The binder covered a surface made of two helices and an adjoining strand on a toxin from a candidate division KSB1 bacterium. Arginines and lysines were plentiful there, set around a nonpolar patch of phenylalanine and leucine side chains.

Target sequence: MKKVSITPKARADLRDISRYTDQKWGRQQRFKYLKQLGDRFAFLAETPEMGKKRDEIVGAPFSYHEGRHVIFYRATAEGIEILRVLHDAMDFPRHFK

The starting design was a minibinder of 90 residues in four helices: SEEEEAAIAKAAGEVQNELMRFVFSFADRQAKKRGITVDEWLADPVAKKRVDAMLAAMDSFDPDAPNADANYLRRVSAVLDDLKRRFGGQ

A model of the two together, with the target as the first chain:
Amino acid sequence: MKKVSITPKARADLRDISRYTDQKWGRQQRFKYLKQLGDRFAFLAETPEMGKKRDEIVGAPFSYHEGRHVIFYRATAEGIEILRVLHDAMDFPRHFK
Amino acid sequence: SEEEEAAIAKAAGEVQNELMRFVFSFADRQAKKRGITVDEWLADPVAKKRVDAMLAAMDSFDPDAPNADANYLRRVSAVLDDLKRRFGGQ
Repeated sequence: MKKVSITPKARADLRDISRYTDQKWGRQQRFKYLKQLGDRFAFLAETPEMGKKRDEIVGAPFSYHEGRHVIFYRATAEGIEILRVLHDAMDFPRHFK
Repeated sequence: SEEEEAAIAKAAGEVQNELMRFVFSFADRQAKKRGITVDEWLADPVAKKRVDAMLAAMDSFDPDAPNADANYLRRVSAVLDDLKRRFGGQ
């Protein structure tokens, strides 16, 4: 069984996404979108190569576009580690750190 | 130790994913069992109290605070356990 871990920075990203979604669309949509993201993390843990390798970003992470965000992650021996979850309008090299 | 801190951080990240995948599915199951909508279940005072506590744990997370990962792991685990205990048993 592949594992998903989420870095402290990614957890802060998710905290902010969660609050914004609640404010804009309400509590049910907040949880629904969080589940959508969590399910995608689990999918990527099983098939990490489905993402795009981003050699232009420090650490050369994989990226995967989901909903309104881009998931940045790396493969690990046990599955994946989620590094950042950034809005698709962001300048990723500037905001990735 | 550094090994203990790394294990705690990893566990905190893993419980985050569990939380994200659990809450909507749980709410949906509870609502269906009662013949109401998810929004109606989330508004129930007993459910709302637990869900609000869970959201407070998420919303208050500060990665720069001392013991941030250990505190997060403890709070999220406790809320998940409480939800399962309150609504998951007979």

All structures and outcomes were computed rather than measured, with each effect judged by comparing predicted interfaces.

In the starting model, binder helix 1 laid Met20 against target Leu14, Leu34 and Leu37, while binder Val23, Phe24, Leu42 and Val51 gathered around target Phe31. The binder's Asp52, Asp59 and Asp69 formed salt bridges with the target's Arg27, Arg30 and Arg11, respectively. Each step made one substitution in the running best.

Step 1, p.Ala11Glu in helix 1, was predicted to strengthen binding and was carried forward. Neither alanine nor glutamate made steady contact with the target, but the interface rearranged. The backbone of binder Ala9 gained a hydrogen bond to target Arg11, binder Gly13 formed a backbone-to-backbone hydrogen bond with target Ile6, and binder Arg21 bonded to the backbone of target Gly38. Meanwhile, binder Met20 left target Leu14, Leu34 and Lys35. The benefit may have come from this new seating of helix 1 against the target's strand.

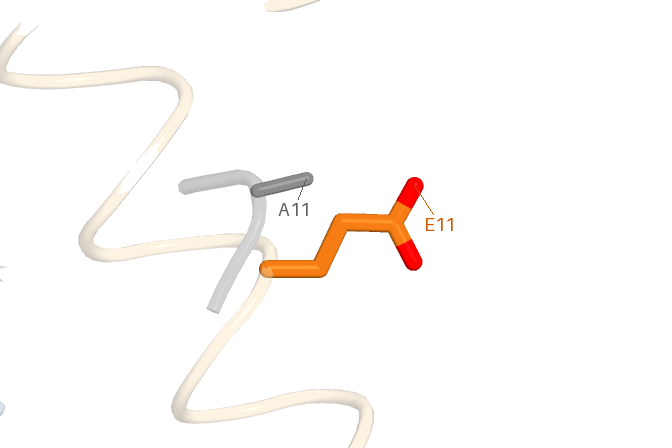
The p.Ala11Glu site, with the old side chain in gray and the new in orange; target residues, blue in close-ups, were too distant to draw. The close-ups each come from a single predicted structure, whose polar contacts are dashed; the discussion ignores those that don't recur across predictions.

Step 2, p.Ser77Thr in helix 4, left the modelled interaction about the same and was not kept. Threonine added a methyl group at a position where neither residue had a lasting contact with the target.

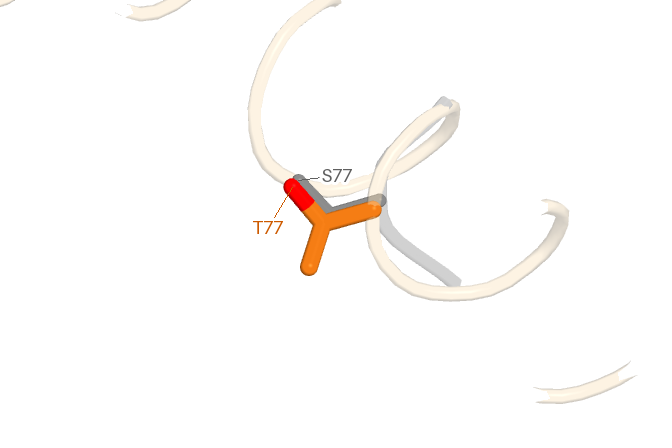
The p.Ser77Thr site, with no target residue near enough to show.

With p.Val15Thr in helix 1, step 3 outperformed the running best in silico and replaced it. The substitution exchanged a methyl for a hydroxyl, and neither side chain engaged the target. Elsewhere, binder Val23 gained packing against target Phe31, binder Leu42 met target Gln28, and binder Asp28 formed a salt bridge with target Lys35, although binder Asp52 and Met58 lost contacts. The effect was presumably indirect.

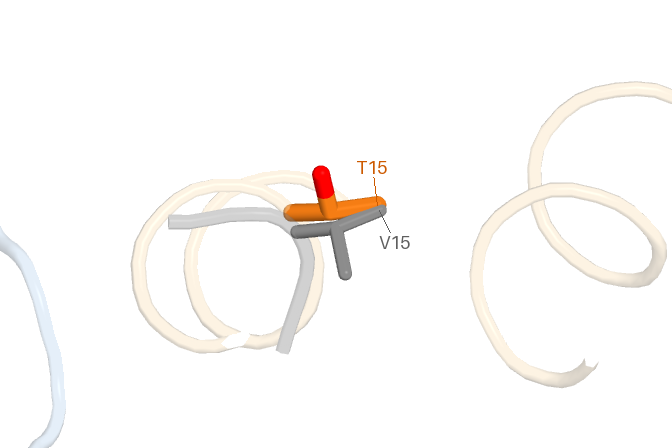
A close-up of p.Val15Thr, with no target residue in range.

Step 4, p.Val38Ile in helix 2, was predicted to impair binding severely and was discarded. Valine had rested on target Phe31, whereas isoleucine lay against target Gln28. The backbone hydrogen bonds of binder Ala9 and Gly13 disappeared, and binder Met20 returned to target Leu14 and Leu34, much as in the starting model. The extra carbon may have been hard to accommodate beside the aromatic ring, tipping the binder back toward its earlier seating.

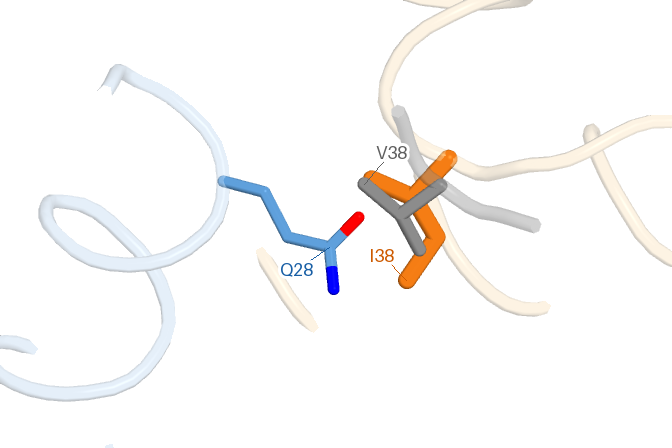
The p.Val38Ile substitution beside target Gln28, with the old binder laid onto the new pose.

In step 5, p.Ala7Arg in helix 1 made no appreciable difference to predicted binding, so alanine stayed. Despite its length and charge, arginine found no steady partner on the target, just as alanine had found none.

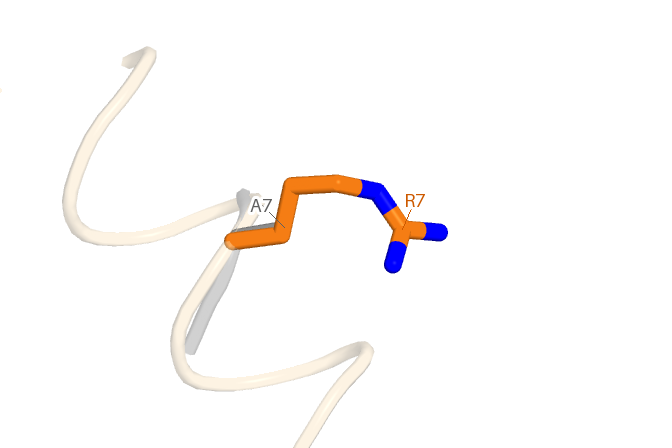
The p.Ala7Arg site, too far from the target for any of its residues to appear.

Step 6, p.Asn67Gly, performed on a par with the running best in silico and was set aside. Glycine allows a loop more backbone freedom, but this loop position lay outside the interface with either residue.

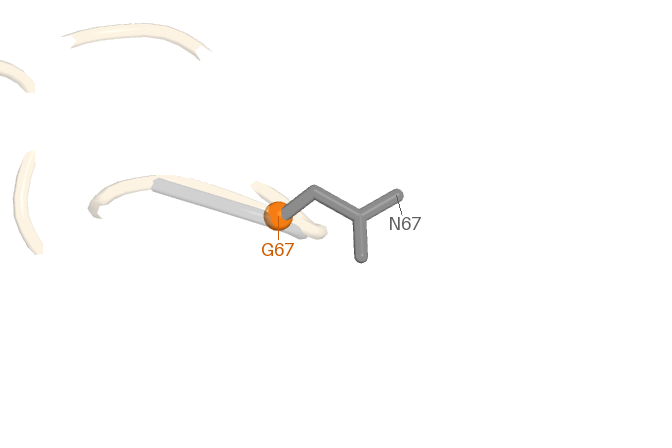
A close-up of p.Asn67Gly, without any nearby target residue.

The modelled interaction got weaker with step 7, p.Arg21Leu in helix 1, and arginine was retained. Arginine had packed against target Asp39 and formed a salt bridge with it. Leucine, which cannot pair with a charge, settled on target Val4 and Ile6, and the pose shifted. Binder Gly13 and Asn17 found new hydrogen bonds, but the existing backbone bonds from binder Ala9, Lys10 and Gly13 to target Arg11, Ser5 and Ile6 were lost. The charge pair had probably helped hold helix 1 in register.

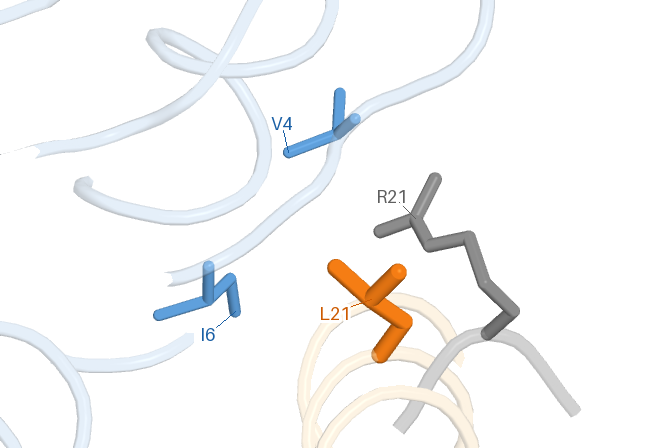
The p.Arg21Leu substitution with target Val4 and Ile6, the old binder superimposed on the new pose.

Step 8, p.Ala43Pro in helix 2, had no clear effect on predicted binding and was not adopted. Alanine only grazed target Gln28, and the more rigid proline did the same.

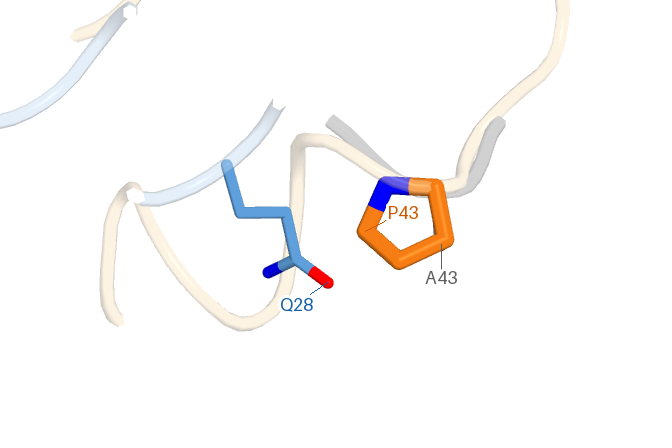
The p.Ala43Pro substitution next to target Gln28.

Step 9, p.Phe24Ile in helix 1, underperformed by a wide margin in silico and was dropped. Phenylalanine had spanned target Phe31, Leu34 and Lys35, while the smaller, branched isoleucine reached only Lys35. Binder Val23 and Met54 also came away from target Phe31, and binder Asp28 lost its salt bridge to target Lys35. In this model, the wider loosening around target Phe31 seemed to outweigh new contacts made by binder Met20 and Asp59.

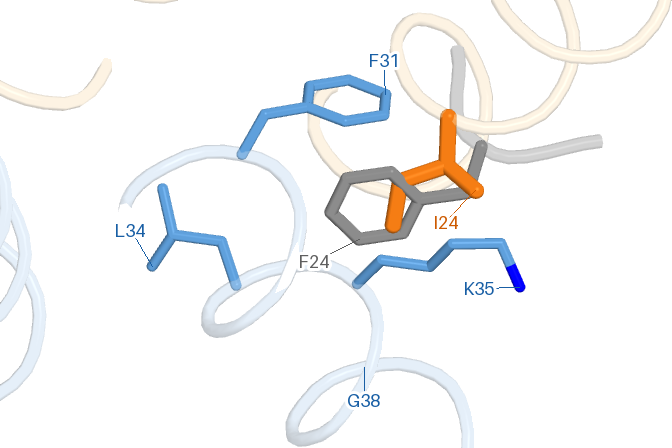
The p.Phe24Ile substitution among target Phe31, Leu34, Lys35 and Gly38.

Predicted binding held level in step 10, p.Phe61Tyr in a loop, and the running best stood. Both rings lay against target Pro8 and Arg11, and the backbone hydrogen bond to target Arg15 persisted. Tyrosine added a hydrogen bond to target Arg11 but gave up contact with Ala12, while binder Asp59 switched its salt bridge from target Arg19 to Arg30. The gains and losses apparently balanced.

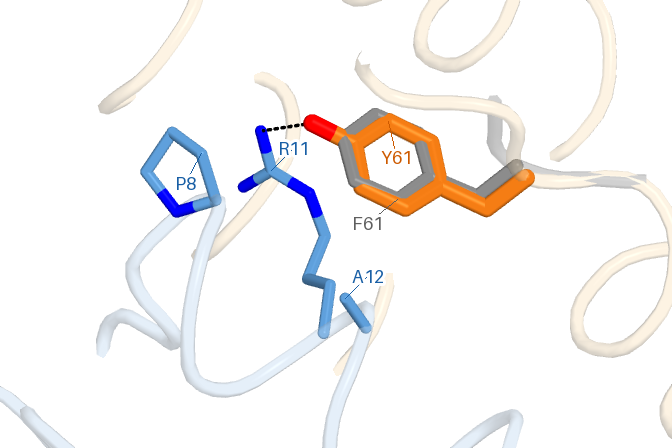
The p.Phe61Tyr substitution with target Pro8, Arg11 and Ala12.

Step 11, p.Arg50Ala in helix 3, was predicted to improve binding and became the running best. Neither residue had a stable target contact, but binder Asp59, farther along the helix, gained a salt bridge with target Arg30. Removing a positive charge may have made this helix a better match for the arginine-rich surface opposite it.

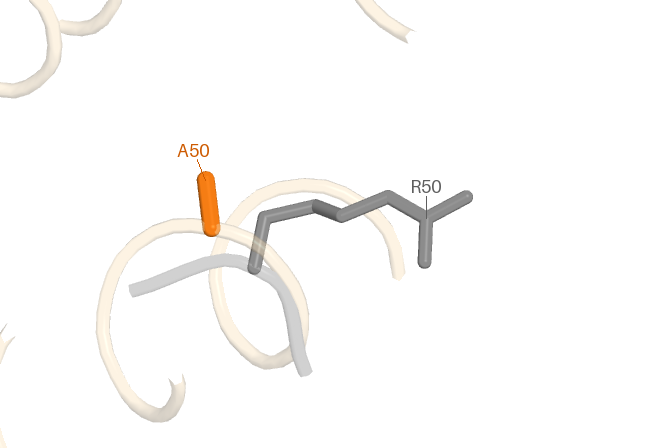
The p.Arg50Ala site, with no target residue close enough to draw.

Step 12, p.Glu11Ala, reversed the first substitution and left predicted binding essentially unchanged, so glutamate remained. Again, neither residue held a contact with the target. Whatever glutamate had contributed earlier seemed dispensable once binder Thr15 and Ala50 were present.

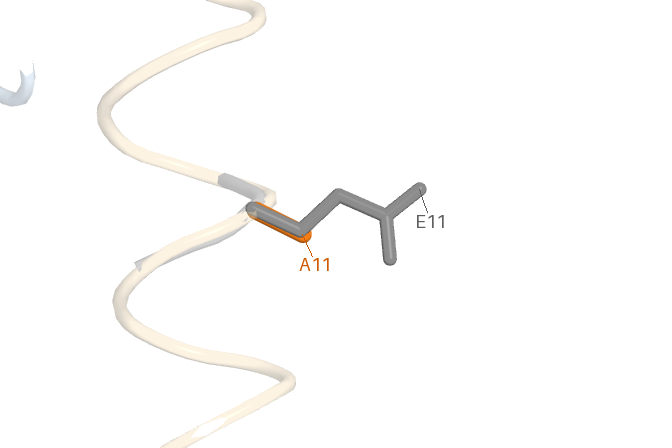
A close-up of p.Glu11Ala, with the target out of range.

Step 13 applied p.Phe24Ile to the running best that now contained Ala50, and the two designs performed about equally in silico. Phenylalanine was kept. Isoleucine again lost target Leu34, but this time it touched Phe31 as well as Lys35, and the neighbouring binder residues stayed on target Phe31. That preserved cluster could account for the contrast with step 9, though the contacts did not reveal why it survived here.

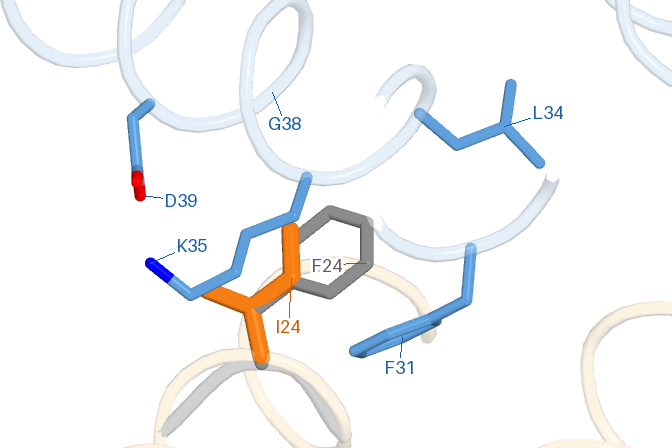
The p.Phe24Ile substitution with target Phe31, Leu34, Lys35, Gly38 and Asp39.

In step 14, p.Asp59Glu in helix 3, the modelled interaction grew neither stronger nor weaker, and aspartate stayed. Aspartate had formed salt bridges with target Arg19 and Arg30. The longer glutamate kept the Arg30 bridge and the backbone hydrogen bond to Arg19, packed against target Arg15 and Ser18, and hydrogen-bonded to Ser18. These additions may simply have offset the lost charge pair.

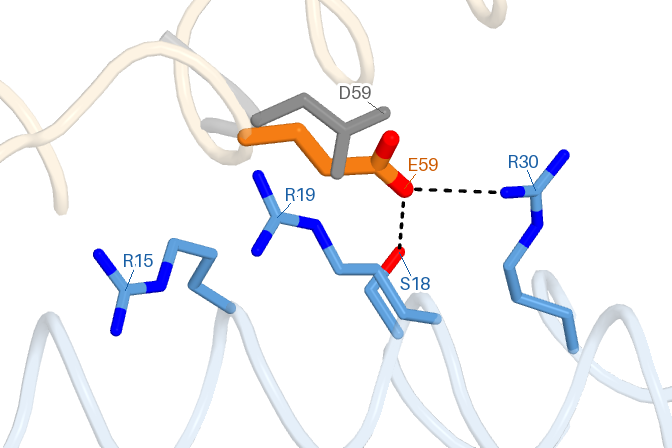
The p.Asp59Glu substitution facing target Arg15, Ser18, Arg19 and Arg30.

Step 15, p.Asp52Glu in helix 3, was neutral for predicted binding and was not carried forward. Either acid formed a salt bridge with target Arg27, suggesting that the flexible arginine could accommodate both lengths. Binder Asp59 lost its bridge to target Arg30 at no evident cost, which cautioned against crediting that bridge alone for step 11.

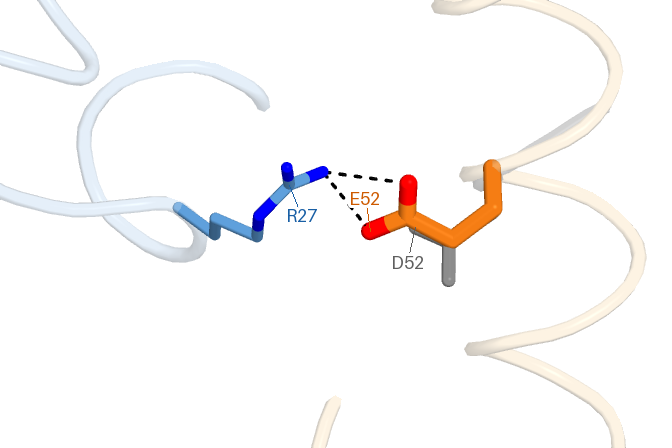
The p.Asp52Glu substitution opposite target Arg27.

With p.Ala27Met in helix 1, step 16 roughly matched the running best in silico and did not replace it. Methionine preserved alanine's contact with target Phe31 and extended to Lys35. Binder Val38 and Trp41 also gained packing on target Lys32 and Phe31, respectively. There was evidently room for a longer side chain, but the added contact brought no computed advantage.

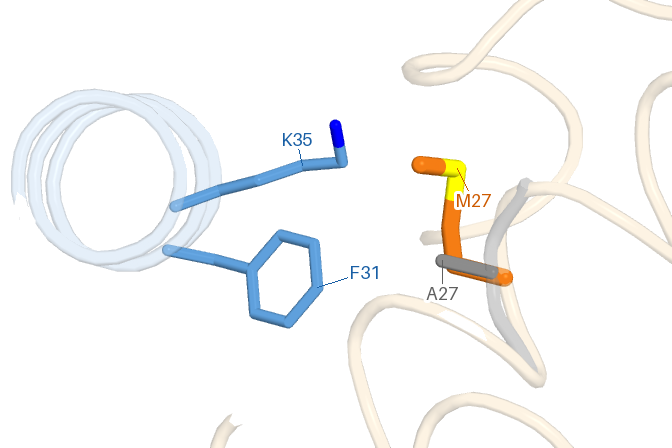
The p.Ala27Met substitution alongside target Phe31 and Lys35.

Step 17, p.Leu55Ile in helix 3, left the modelled interaction about as strong as before, and leucine was retained. Both isomers lay against target Arg30, whose side chain offers a nonpolar stretch below its charged tip, so the branching pattern seemed to matter little.

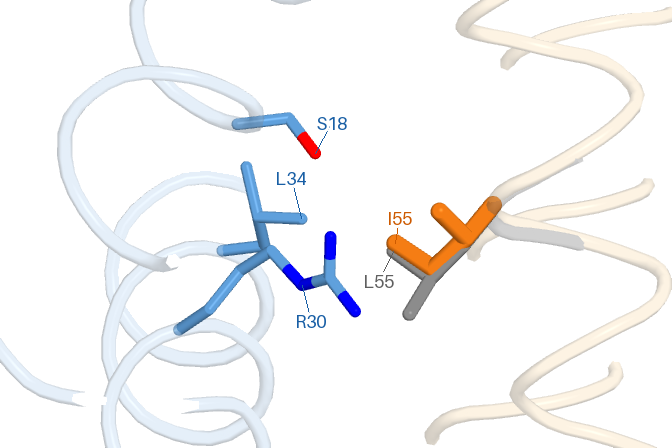
The p.Leu55Ile substitution near target Ser18, Arg30 and Leu34.

Step 18, p.Phe24Tyr in helix 1, was predicted to weaken binding greatly and was rejected. Tyrosine still touched target Phe31 and Lys35 but exchanged Leu34 for Lys32. As in step 4, binder Ala9 and Gly13 lost their backbone hydrogen bonds, binder Asn17 left target Ile6, and binder Met20 moved back onto the target's leucines. Isoleucine had lost target Leu34 without penalty in step 13, so the likelier cause was the reseating of helix 1, perhaps because the added hydroxyl did not fit where the phenyl ring had sat.

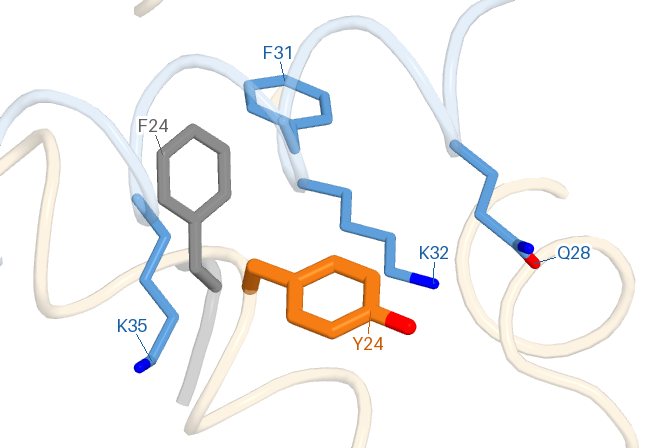
The p.Phe24Tyr substitution with target Gln28, Phe31, Lys32 and Lys35, the old binder overlaid on the new pose.

Step 19, p.Ala47Ser in helix 3, produced no meaningful change in predicted binding, and alanine was kept. Alanine had only brushed target Arg27, whereas serine formed a hydrogen bond to it. Such a bond may have offered little beyond what both groups could obtain from water.

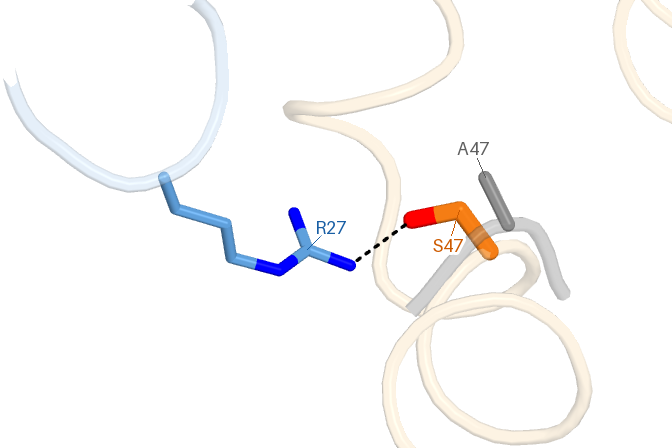
The p.Ala47Ser substitution beside target Arg27.

The best design overall came from step 11. It combined p.Ala11Glu, p.Val15Thr and p.Arg50Ala, and it far outperformed the starting design in silico.

Final sequence: SEEEEAAIAKEAGETQNELMRFVFSFADRQAKKRGITVDEWLADPVAKKAVDAMLAAMDSFDPDAPNADANYLRRVSAVLDDLKRRFGGQ

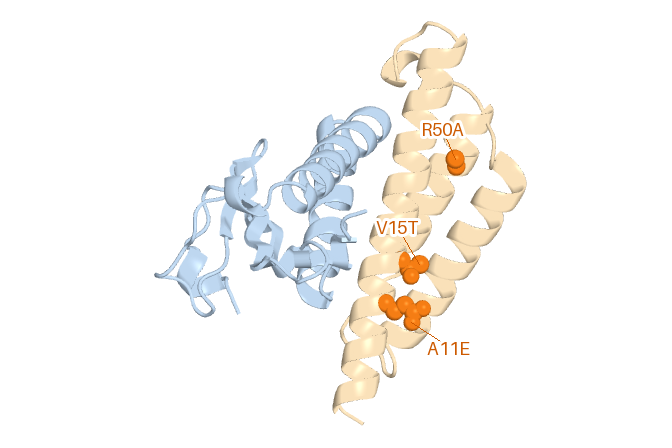
The whole final complex, with the target in pale blue, the binder in pale orange and the side chains that differed from the start as orange spheres.

Taken together, the predictions favored a binder that enclosed target Phe31 in nonpolar side chains, here Val23, Phe24, Ala27, Val38, Leu42, Val51 and Met54. Phenylalanine was the most dependable residue tried at binder position 24, and valine was preferred at 38, while position 27 accepted a longer side chain. The favored pose also held helix 1 through backbone hydrogen bonds from binder Ala9, Lys10 and Gly13 to target Arg11, Ser5 and Ile6, with binder Arg21 paired to target Asp39.

Around that core, binder acids met the target's basic residues: Asp28 with Lys35, Asp39 with Lys32, Asp52 with Arg27, Asp59 with Arg19 and Arg30, and Asp69 with Arg11. Either acid served at binder positions 52 and 59, and either phenylalanine or tyrosine at 61 covered target Pro8 and Arg11. The predictions argued against tyrosine at binder position 24, isoleucine at 38 and leucine at 21, and marked isoleucine at 24 as a risk that depended on the rest of the sequence. Extra contacts at the rim earned nothing. Every computed gain came from a position without steady target contact, through a substitution that made the binder more negative or put a polar side chain in place of a nonpolar one.